The target is molybdopterin-guanine dinucleotide biosynthesis protein A from Cytophagales.

Target sequence: MLYYIKKIISIEDYTVKCLFNTGEVRAINLEKVIERYKLINDGLVSRLADPNYFKSVNLDSYGTLTWDNGVDFDPDNLYKMSEAEIATF

Starting nanobody, numbered sequentially along the chain: QWQLVESGGGLVQAGGSLRLSCTASGFSVSIWTMGWYRQTAGNEREWVAFIRRSGRTSYADSVKGRFTISRDNAKNTVYLQMNSLKPEDTAVYYCAAFVLRGNTIEEYWGQGTPVTVSS

In silico complex, binder last:
Amino acid sequence: MLYYIKKIISIEDYTVKCLFNTGEVRAINLEKVIERYKLINDGLVSRLADPNYFKSVNLDSYGTLTWDNGVDFDPDNLYKMSEAEIATF
Amino acid sequence: QWQLVESGGGLVQAGGSLRLSCTASGFSVSIWTMGWYRQTAGNEREWVAFIRRSGRTSYADSVKGRFTISRDNAKNTVYLQMNSLKPEDTAVYYCAAFVLRGNTIEEYWGQGTPVTVSS
């Protein structure tokens, strides 16, 4: 495992802004993942489509996003799907 | 106050085995993600293995099937059983704890225990 989340910075819609162990701040958009699991009738991941439930996300000591229903993700995959916040000089 | 102390490193021939120990003081190994990393001179630390609070384990591809992480909560100790050792496994091995304080993960590291695998 090369990457993990050190801190959740903010949550907006289905995007979680996180500080990674690389020192980077990156945005993780889970909207497409949620839509895919809704289409296959997954009862656990599809529940994240409720905006109030999505906002209840936690960080665990493994360095990933977790929800109380047991959903979590692979931290390396979260990093790969995230987009860096670009600093303006 | 919070310490991790590694032991069990040494010199071993290729194909041999070693068991590393990491004893924590000041906190319980049962409630945080614990892990092993290793480092050779001039390189970044390389992740080797994790054990999560649940007891679920994960391993780097280079060590899968040869190394096993475990813990003994009564002794507040995490182990790394290293079998079928190769010269490439030569490194300083570090125990780590990933502690969630508030909403931020803080890393705690031991001093390291050197392992040399001779051919």
């Amino acid at each position: 495992m090369l990457y993990y989340i050190k801190k959740i910075i903010s949550i907006e819609d289905y995007t979680v802004k996180c500080l990674f162990n690389t020192g980077e701040v990156r945005a993780i958009n889970l909207e497409k993942v949620i839509e895919r699991y809704k289409l296959i009738n997954d009862g656990l991941v599809s529940r994240l489509a409720d905006p109030n439930y999505f906002k209840s996300v936690n960080l665990d000591s493994y360095g990933t996003l977790t929800w109380d229903n047991g959903v979590d993700f692979d931290p390396d995959n979260l990093y790969k799907m995230s987009e860096a916040e670009i600093a303006t000089f | 106050q919070w310490q991790l102390v590694e032991s069990g490193g040494g010199l071993v021939q290729a194909g041999g085995s070693l068991r590393l120990s990491c004893t924590a003081s000041g906190f319980s190994v049962s409630i945080w993600t614990m892990g092993w990393y290793r480092q050779t001179a001039g390189n970044e630390r390389e992740w080797v293995a994790f054990i999560r609070r649940s007891g679920r384990t994960s391993y780097a591809d280079s060590v899968k099937g040869r190394f096993t992480i475990s813990r003994d909560n009564a002794k507040n100790t995490v182990y790394l059983q290293m079998n079928s050792l190769k010269p490439e496994d030569t490194a300083v091995y570090y125990c780590a704890a990933f502690v969630l304080r508030g909403n931020t993960i803080e890393e705690y590291w031991g001093q390291g225990t050197p392992v040399t695998v001779s051919s």

All structures and binding outcomes here are computed predictions, not experimental measurements.

## Candidate 1

Changing binder threonine 33 to valine, phenylalanine 50 to tryptophan and glutamate 107 to lysine greatly weakens predicted binding. The original residues contact target Met1, Tyr4, Ser61 and Tyr62. The variant has no reliable pose to explain the loss, and the starting design remains the incumbent.

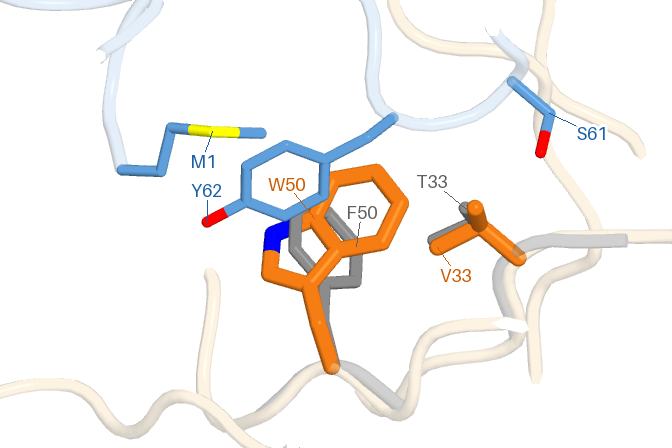
Threonine 33 to valine and phenylalanine 50 to tryptophan, overlaid on the earlier pose, with old side chains gray, new ones orange and target Met1, Ser61 and Tyr62 blue. Dashes in these pictures mark polar contacts in a single prediction; the text counts only contacts that most of the models share.

## Candidate 2

What threonine 104 to leucine and isoleucine 105 to tryptophan do is sharply reduce predicted binding. Binder Ile105 fits against target Tyr4, Leu59 and Ser61. Tryptophan may be too bulky there, though the variant cannot be placed with confidence.

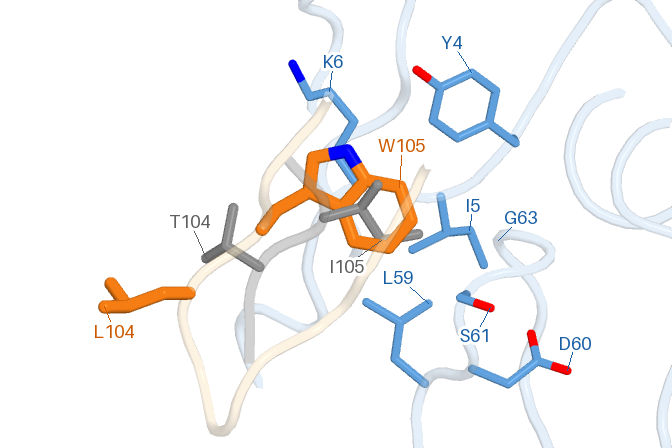
Isoleucine 105 to tryptophan and threonine 104 to leucine, overlaid on the earlier pose near target Tyr4, Lys6 and Leu59.

## Candidate 3

Against the incumbent, serine 58 to glycine, isoleucine 105 to valine and glutamate 107 to aspartate together win on predicted affinity. In binder CDR3, Val105 gives up target Ser61 but adds a backbone hydrogen bond to Lys6, while Asp107 lacks glutamate's bond to target Tyr4. Gly58 makes no lasting contact. Elsewhere, binder Tyr37 bonds to the target Met1 backbone and binder Arg56 pairs with target Asp72, so the gain may be indirect. All three changes carry forward.

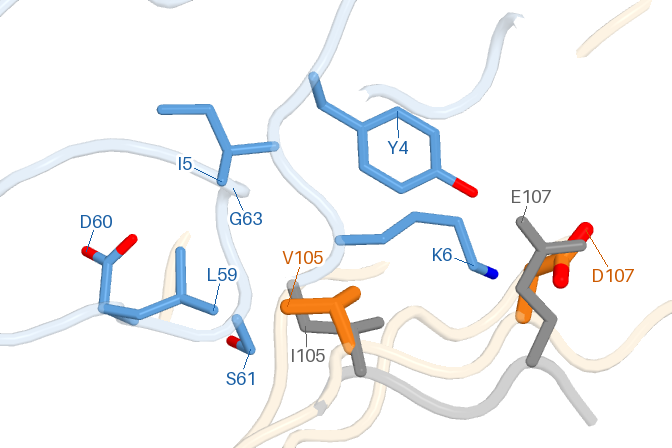
Isoleucine 105 to valine and glutamate 107 to aspartate, near target Tyr4, Lys6 and Leu59.

## Candidate 4

In the modelled complex, the variant with tryptophan 32 to tyrosine and phenylalanine 98 to arginine binds far less favorably than the incumbent. Binder Tyr32 still meets target Ser61. Arg98 trades packing against target Met1 for a hydrogen bond to the Tyr62 backbone, and binder Tyr37 also releases Met1. These contacts hardly explain so large a drop.

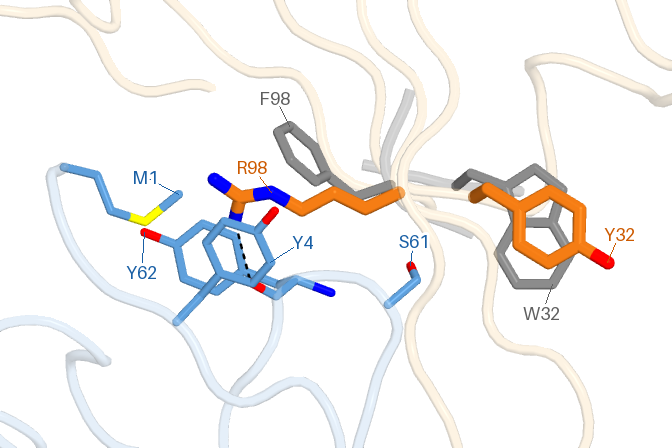
Phenylalanine 98 to arginine and tryptophan 32 to tyrosine, near target Met1, Tyr4, Ser61 and Tyr62.

## Candidate 5

Arginine 56 to tyrosine with aspartate 107 to alanine, predicted outcome: likely looser than the incumbent. Binder position 56 loses its salt bridge to target Asp72, a plausible cost. Ala107 only grazes target Tyr4, and binder Val105 drops a hydrogen bond to target Lys6.

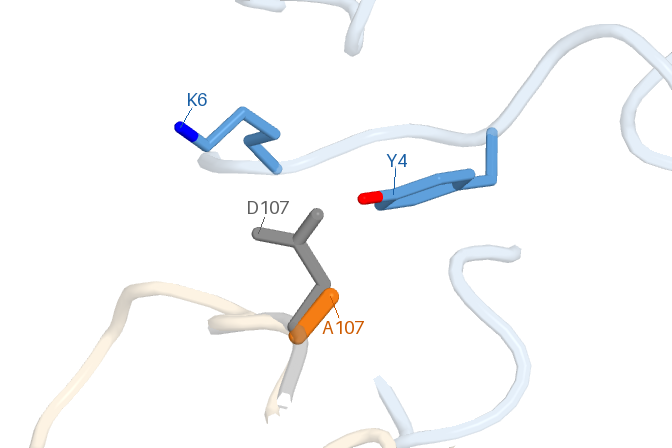
Aspartate 107 to alanine, beside target Tyr4 and Lys6.

## Candidate 6

For predicted binding, threonine 33 to arginine with valine 105 to isoleucine is a large step backward. Binder Thr33, in CDR1, hydrogen-bonds to target Ser61 and the Tyr62 backbone. No dependable pose emerges, but the starting design accommodates Ile105, making the long arginine the likelier cause.

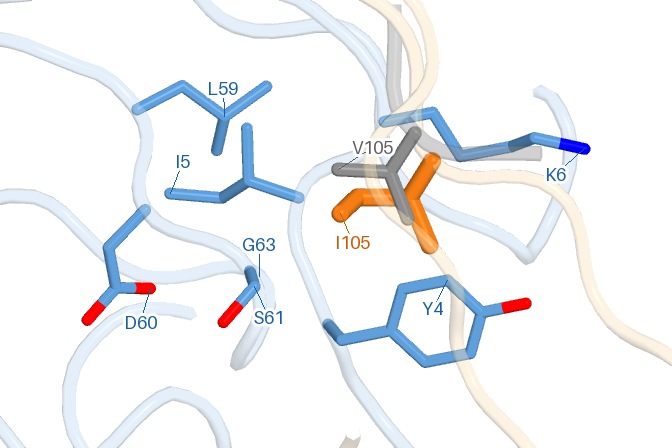
Valine 105 to isoleucine, near target Tyr4, Lys6 and Leu59.

## Candidate 7

Changing threonine 33 to histidine, phenylalanine 50 to leucine and arginine 56 to lysine severely weakens predicted binding. In the incumbent, Thr33 and Phe50 both lie against target Tyr62, and Arg56 pairs with target Asp72. The variant's placement is too uncertain to show which contacts fail.

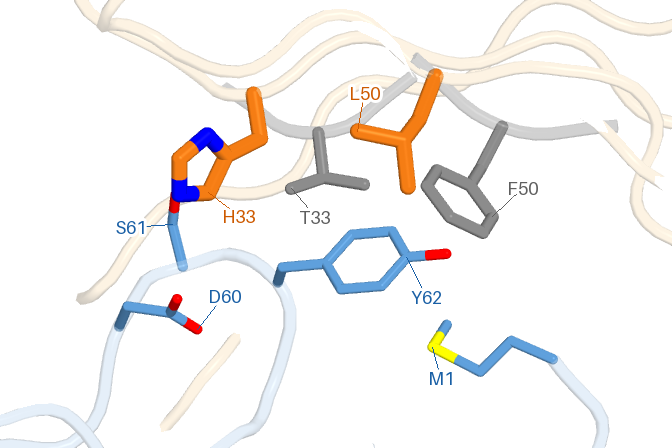
Threonine 33 to histidine and phenylalanine 50 to leucine, near target Met1, Ser61 and Tyr62.

## Candidate 8

What glycine 58 to serine and phenylalanine 98 to arginine do is boost predicted binding. Binder Ser58 brushes target Tyr62. Arg98 leaves target Met1, keeps Tyr4, reaches Ser61 and donates a hydrogen bond to the Tyr62 backbone, which a phenyl ring cannot do. Both changes carry forward. Candidate 4 also contains Arg98, so its loss may reflect Tyr32 or the absence of Ser58.

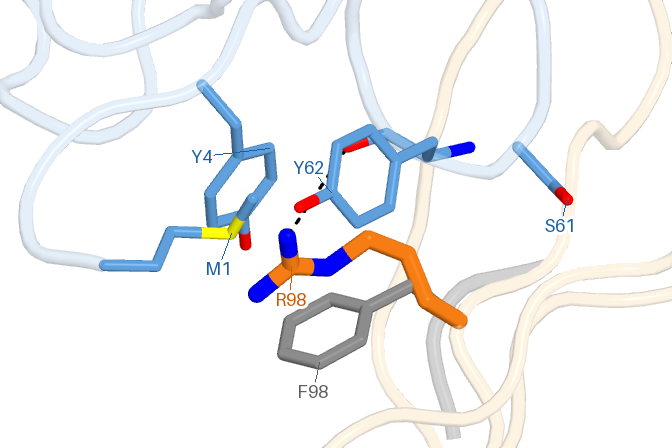
Phenylalanine 98 to arginine, among target Met1, Tyr4, Ser61 and Tyr62.

## Candidate 9

Against the incumbent, isoleucine 31 to valine with arginine 98 to phenylalanine loses heavily on predicted affinity. Binder Phe98 retains target Tyr4 but neither Ser61 nor the Tyr62 bond, and binder Asp107 loses a hydrogen bond to Tyr4. Val31 forfeits only a glancing contact with target Ser61, suggesting that position 98 matters more.

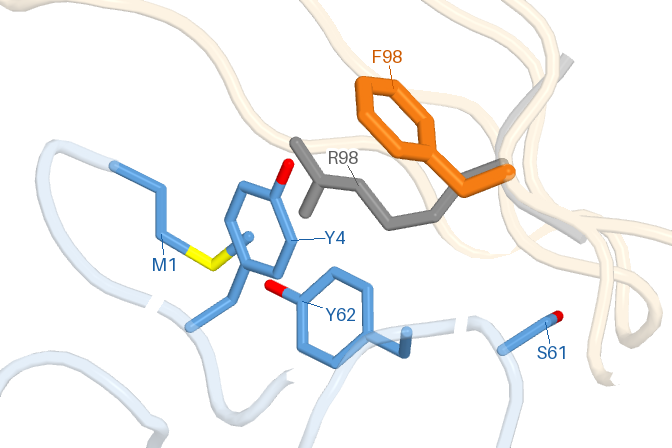
Arginine 98 to phenylalanine, near target Tyr4, Ser61 and Tyr62.

## Candidate 10

In the modelled complex, the variant with leucine 100 to valine and valine 105 to leucine binds more favorably than the incumbent. Binder Val100 keeps target Leu59 and Ser61, while Leu105 shifts from target Leu59 to Ser61 and holds Tyr4 and Lys6. Binder Asn103 gains packing and a backbone-to-backbone hydrogen bond with target Ile8. Redistributing aliphatic bulk may seat CDR3 better along that strand. Both changes carry forward.

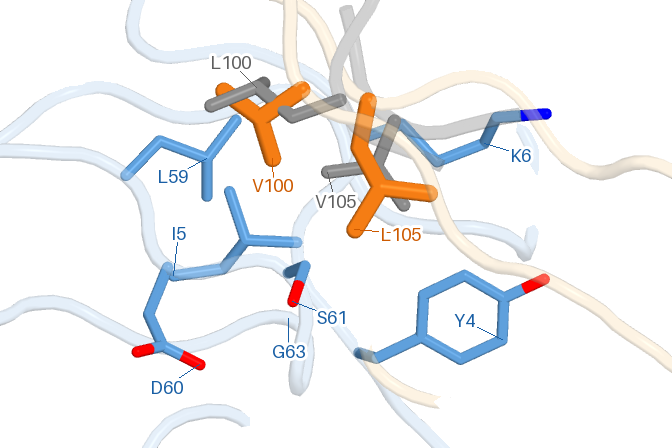
Valine 105 to leucine and leucine 100 to valine, near target Tyr4, Lys6, Leu59 and Ser61.

## Candidate 11

Threonine 33 to glutamine with aspartate 107 to valine, predicted outcome: likely far looser than the incumbent. Binder Asp107 now hydrogen-bonds to target Tyr4 and forms a salt bridge with Lys6. Valine's side chain can do neither, and glutamine may overfill the Thr33 site, but no trustworthy pose confirms this.

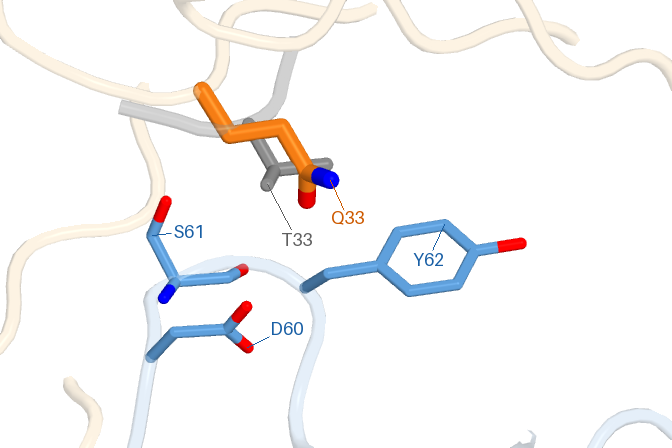
Threonine 33 to glutamine, beside target Asp60, Ser61 and Tyr62.

## Candidate 12

For predicted binding, combining phenylalanine 50 to valine, arginine 52 to glycine and arginine 98 to glutamate is a major setback. The pose is unresolved. Glycine cannot replace binder Arg52's salt bridges to target Asp60 and Asp72, glutamate cannot donate to the target Tyr62 backbone, and valine offers less packing surface. Any of these could contribute.

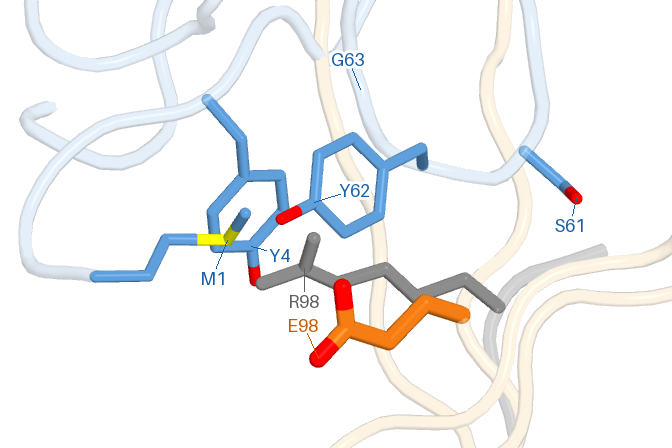
Arginine 98 to glutamate, overlaid on the earlier pose near target Tyr4, Ser61 and Tyr62.

## Candidate 13

Changing arginine 98 to isoleucine and valine 100 to arginine greatly weakens predicted binding. No convincing pose remains. Isoleucine removes a hydrogen-bond donor to target Tyr62, while arginine may crowd the spot where binder Val100 meets target Leu59 and Ser61.

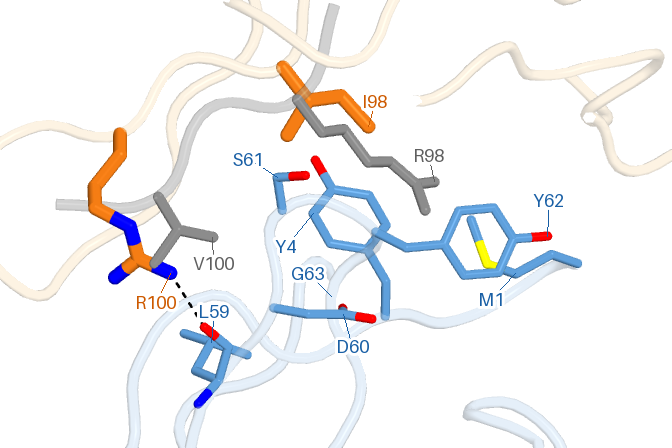
Valine 100 to arginine and arginine 98 to isoleucine, near target Tyr4, Leu59 and Tyr62.

## Candidate 14

What valine 100 to tyrosine, asparagine 103 to tryptophan and leucine 105 to isoleucine do is steeply reduce predicted binding. The incumbent's residues fit against target Tyr4, Lys6, Ile8, Leu59 and Ser61. Added aromatic bulk may disturb that fit, although the new geometry is uncertain.

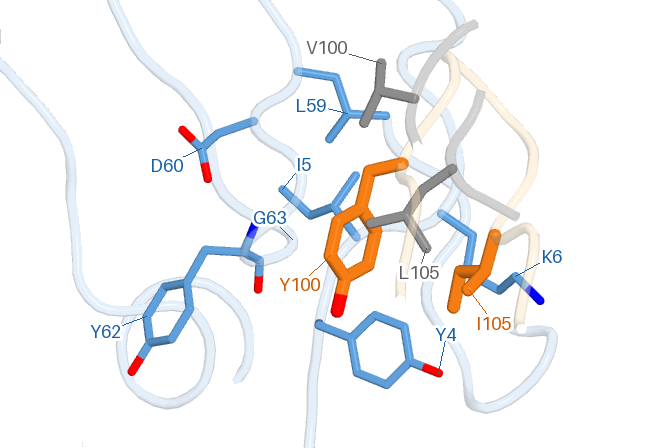
Leucine 105 to isoleucine and valine 100 to tyrosine, overlaid on the earlier pose near target Tyr4, Lys6 and Leu59.

## Candidate 15

Against the incumbent, threonine 104 to tryptophan with aspartate 107 to asparagine loses badly on predicted affinity. Binder Trp104 rests against target Lys7 and Leu19, replacing threonine's faint contacts. Neutral Asn107 loses the salt bridge to target Lys6 and the hydrogen bond to Tyr4, which may outweigh the added packing.

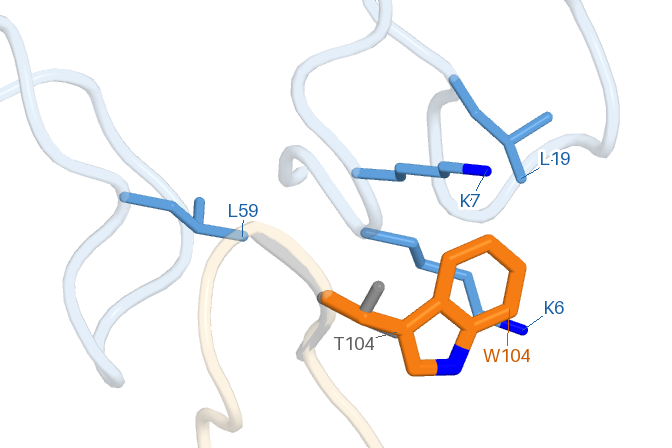
Threonine 104 to tryptophan, near target Lys6, Lys7, Leu19 and Leu59.

## Candidate 16

In the modelled complex, the variant with threonine 33 to valine, asparagine 103 to proline and aspartate 107 to leucine binds much less favorably than the incumbent. Binder Val33 preserves packing with target Ser61 and Tyr62 but lacks the hydroxyl's hydrogen bonds. Pro103 keeps only the backbone bond to target Ile8, and Leu107 merely skims target Tyr4. Lost polar contacts are a plausible cause.

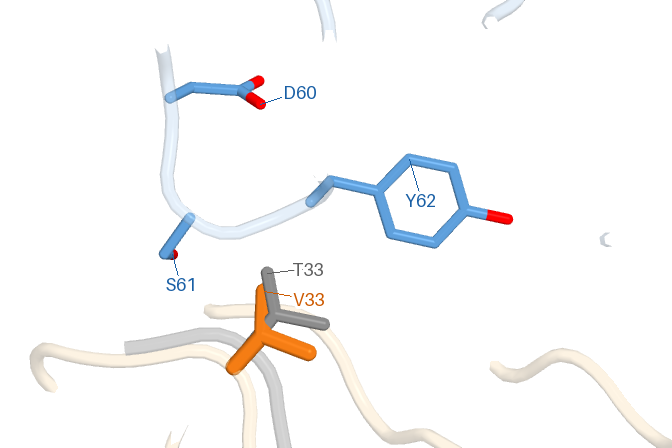
Threonine 33 to valine, beside target Asp60, Ser61 and Tyr62.

## Candidate 17

Serine 58 to phenylalanine with leucine 105 to methionine, predicted outcome: likely looser than the incumbent. Binder Met105 reproduces leucine's contacts, whereas Phe58 replaces a hydrogen bond to target Tyr62 with packing, possibly a poor exchange.

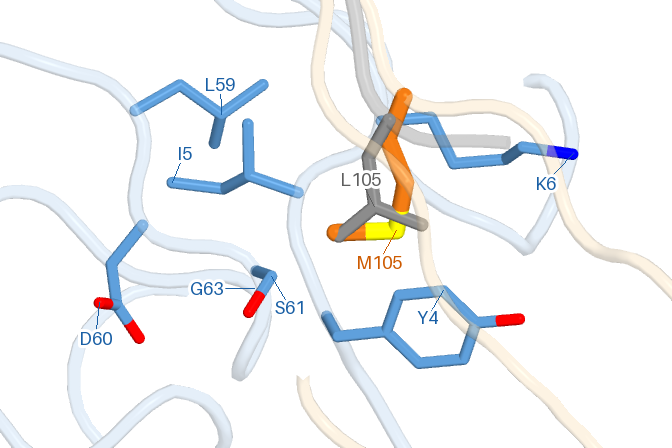
Leucine 105 to methionine, near target Tyr4, Lys6 and Ser61.

## Candidate 18

For predicted binding, leucine 105 to valine with aspartate 107 to glutamate is a large step backward. Binder Val105 moves from target Ser61 to Leu59, and binder Asn103 loses its backbone bond to target Ile8. Glu107 keeps the charge but not the bonds to target Tyr4 and Lys6, suggesting that length matters too.

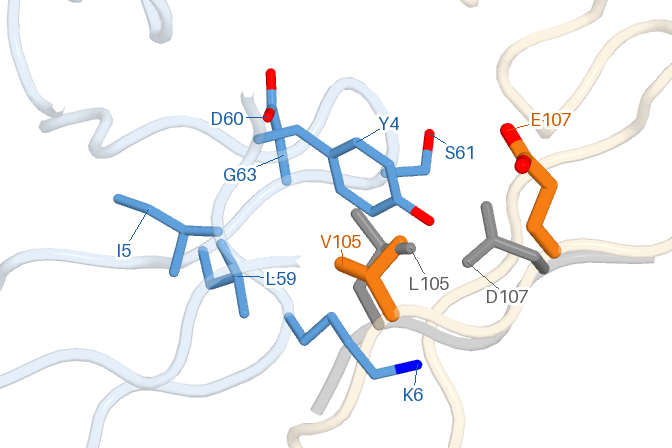
Leucine 105 to valine and aspartate 107 to glutamate, near target Tyr4, Lys6 and Leu59.

## What the predictions favor

Candidate 10 is the best design overall, with far better predicted binding than the start. Its net changes, all in CDR3, are phenylalanine 98 to arginine, leucine 100 to valine, isoleucine 105 to leucine and glutamate 107 to aspartate.

Final sequence: QWQLVESGGGLVQAGGSLRLSCTASGFSVSIWTMGWYRQTAGNEREWVAFIRRSGRTSYADSVKGRFTISRDNAKNTVYLQMNSLKPEDTAVYYCAARVVRGNTLEDYWGQGTPVTVSS

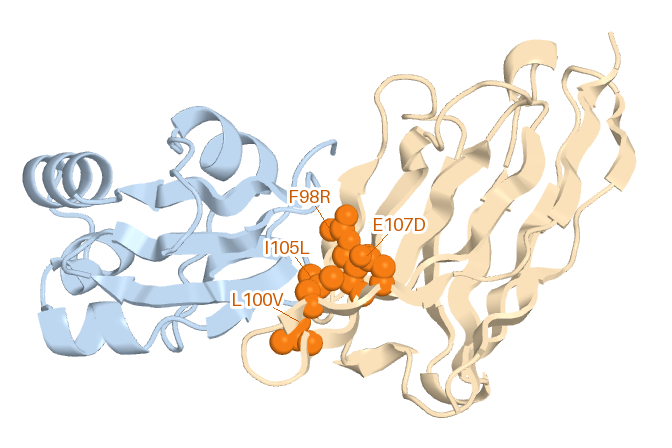
The whole final complex, target pale blue and binder pale orange, with side chains that differ from the start as orange spheres.

Every candidate combines changes, so single-position preferences are inferences. Around the target's Ser61 and Tyr62 loop, the predictions favor small hydroxyl side chains at binder positions 33 and 58, and an arginine at 98 to reach the backbone. Binder Trp47 and Phe50 provide aromatic cover for target Met1, while binder Arg52 complements target Asp60 and Asp72.

Along the target stretch from Tyr4 to Ile8 and the neighboring Leu59, they favor moderate aliphatic side chains at binder Val100 and Leu105, backbone pairing through Asn103 and Leu105, and a short acid at 107. They disfavor replacing binder Thr33, removing the arginines at 52 and 98, placing aromatic or charged bulk at 100, putting tryptophan at 105, and neutralizing or lengthening Asp107.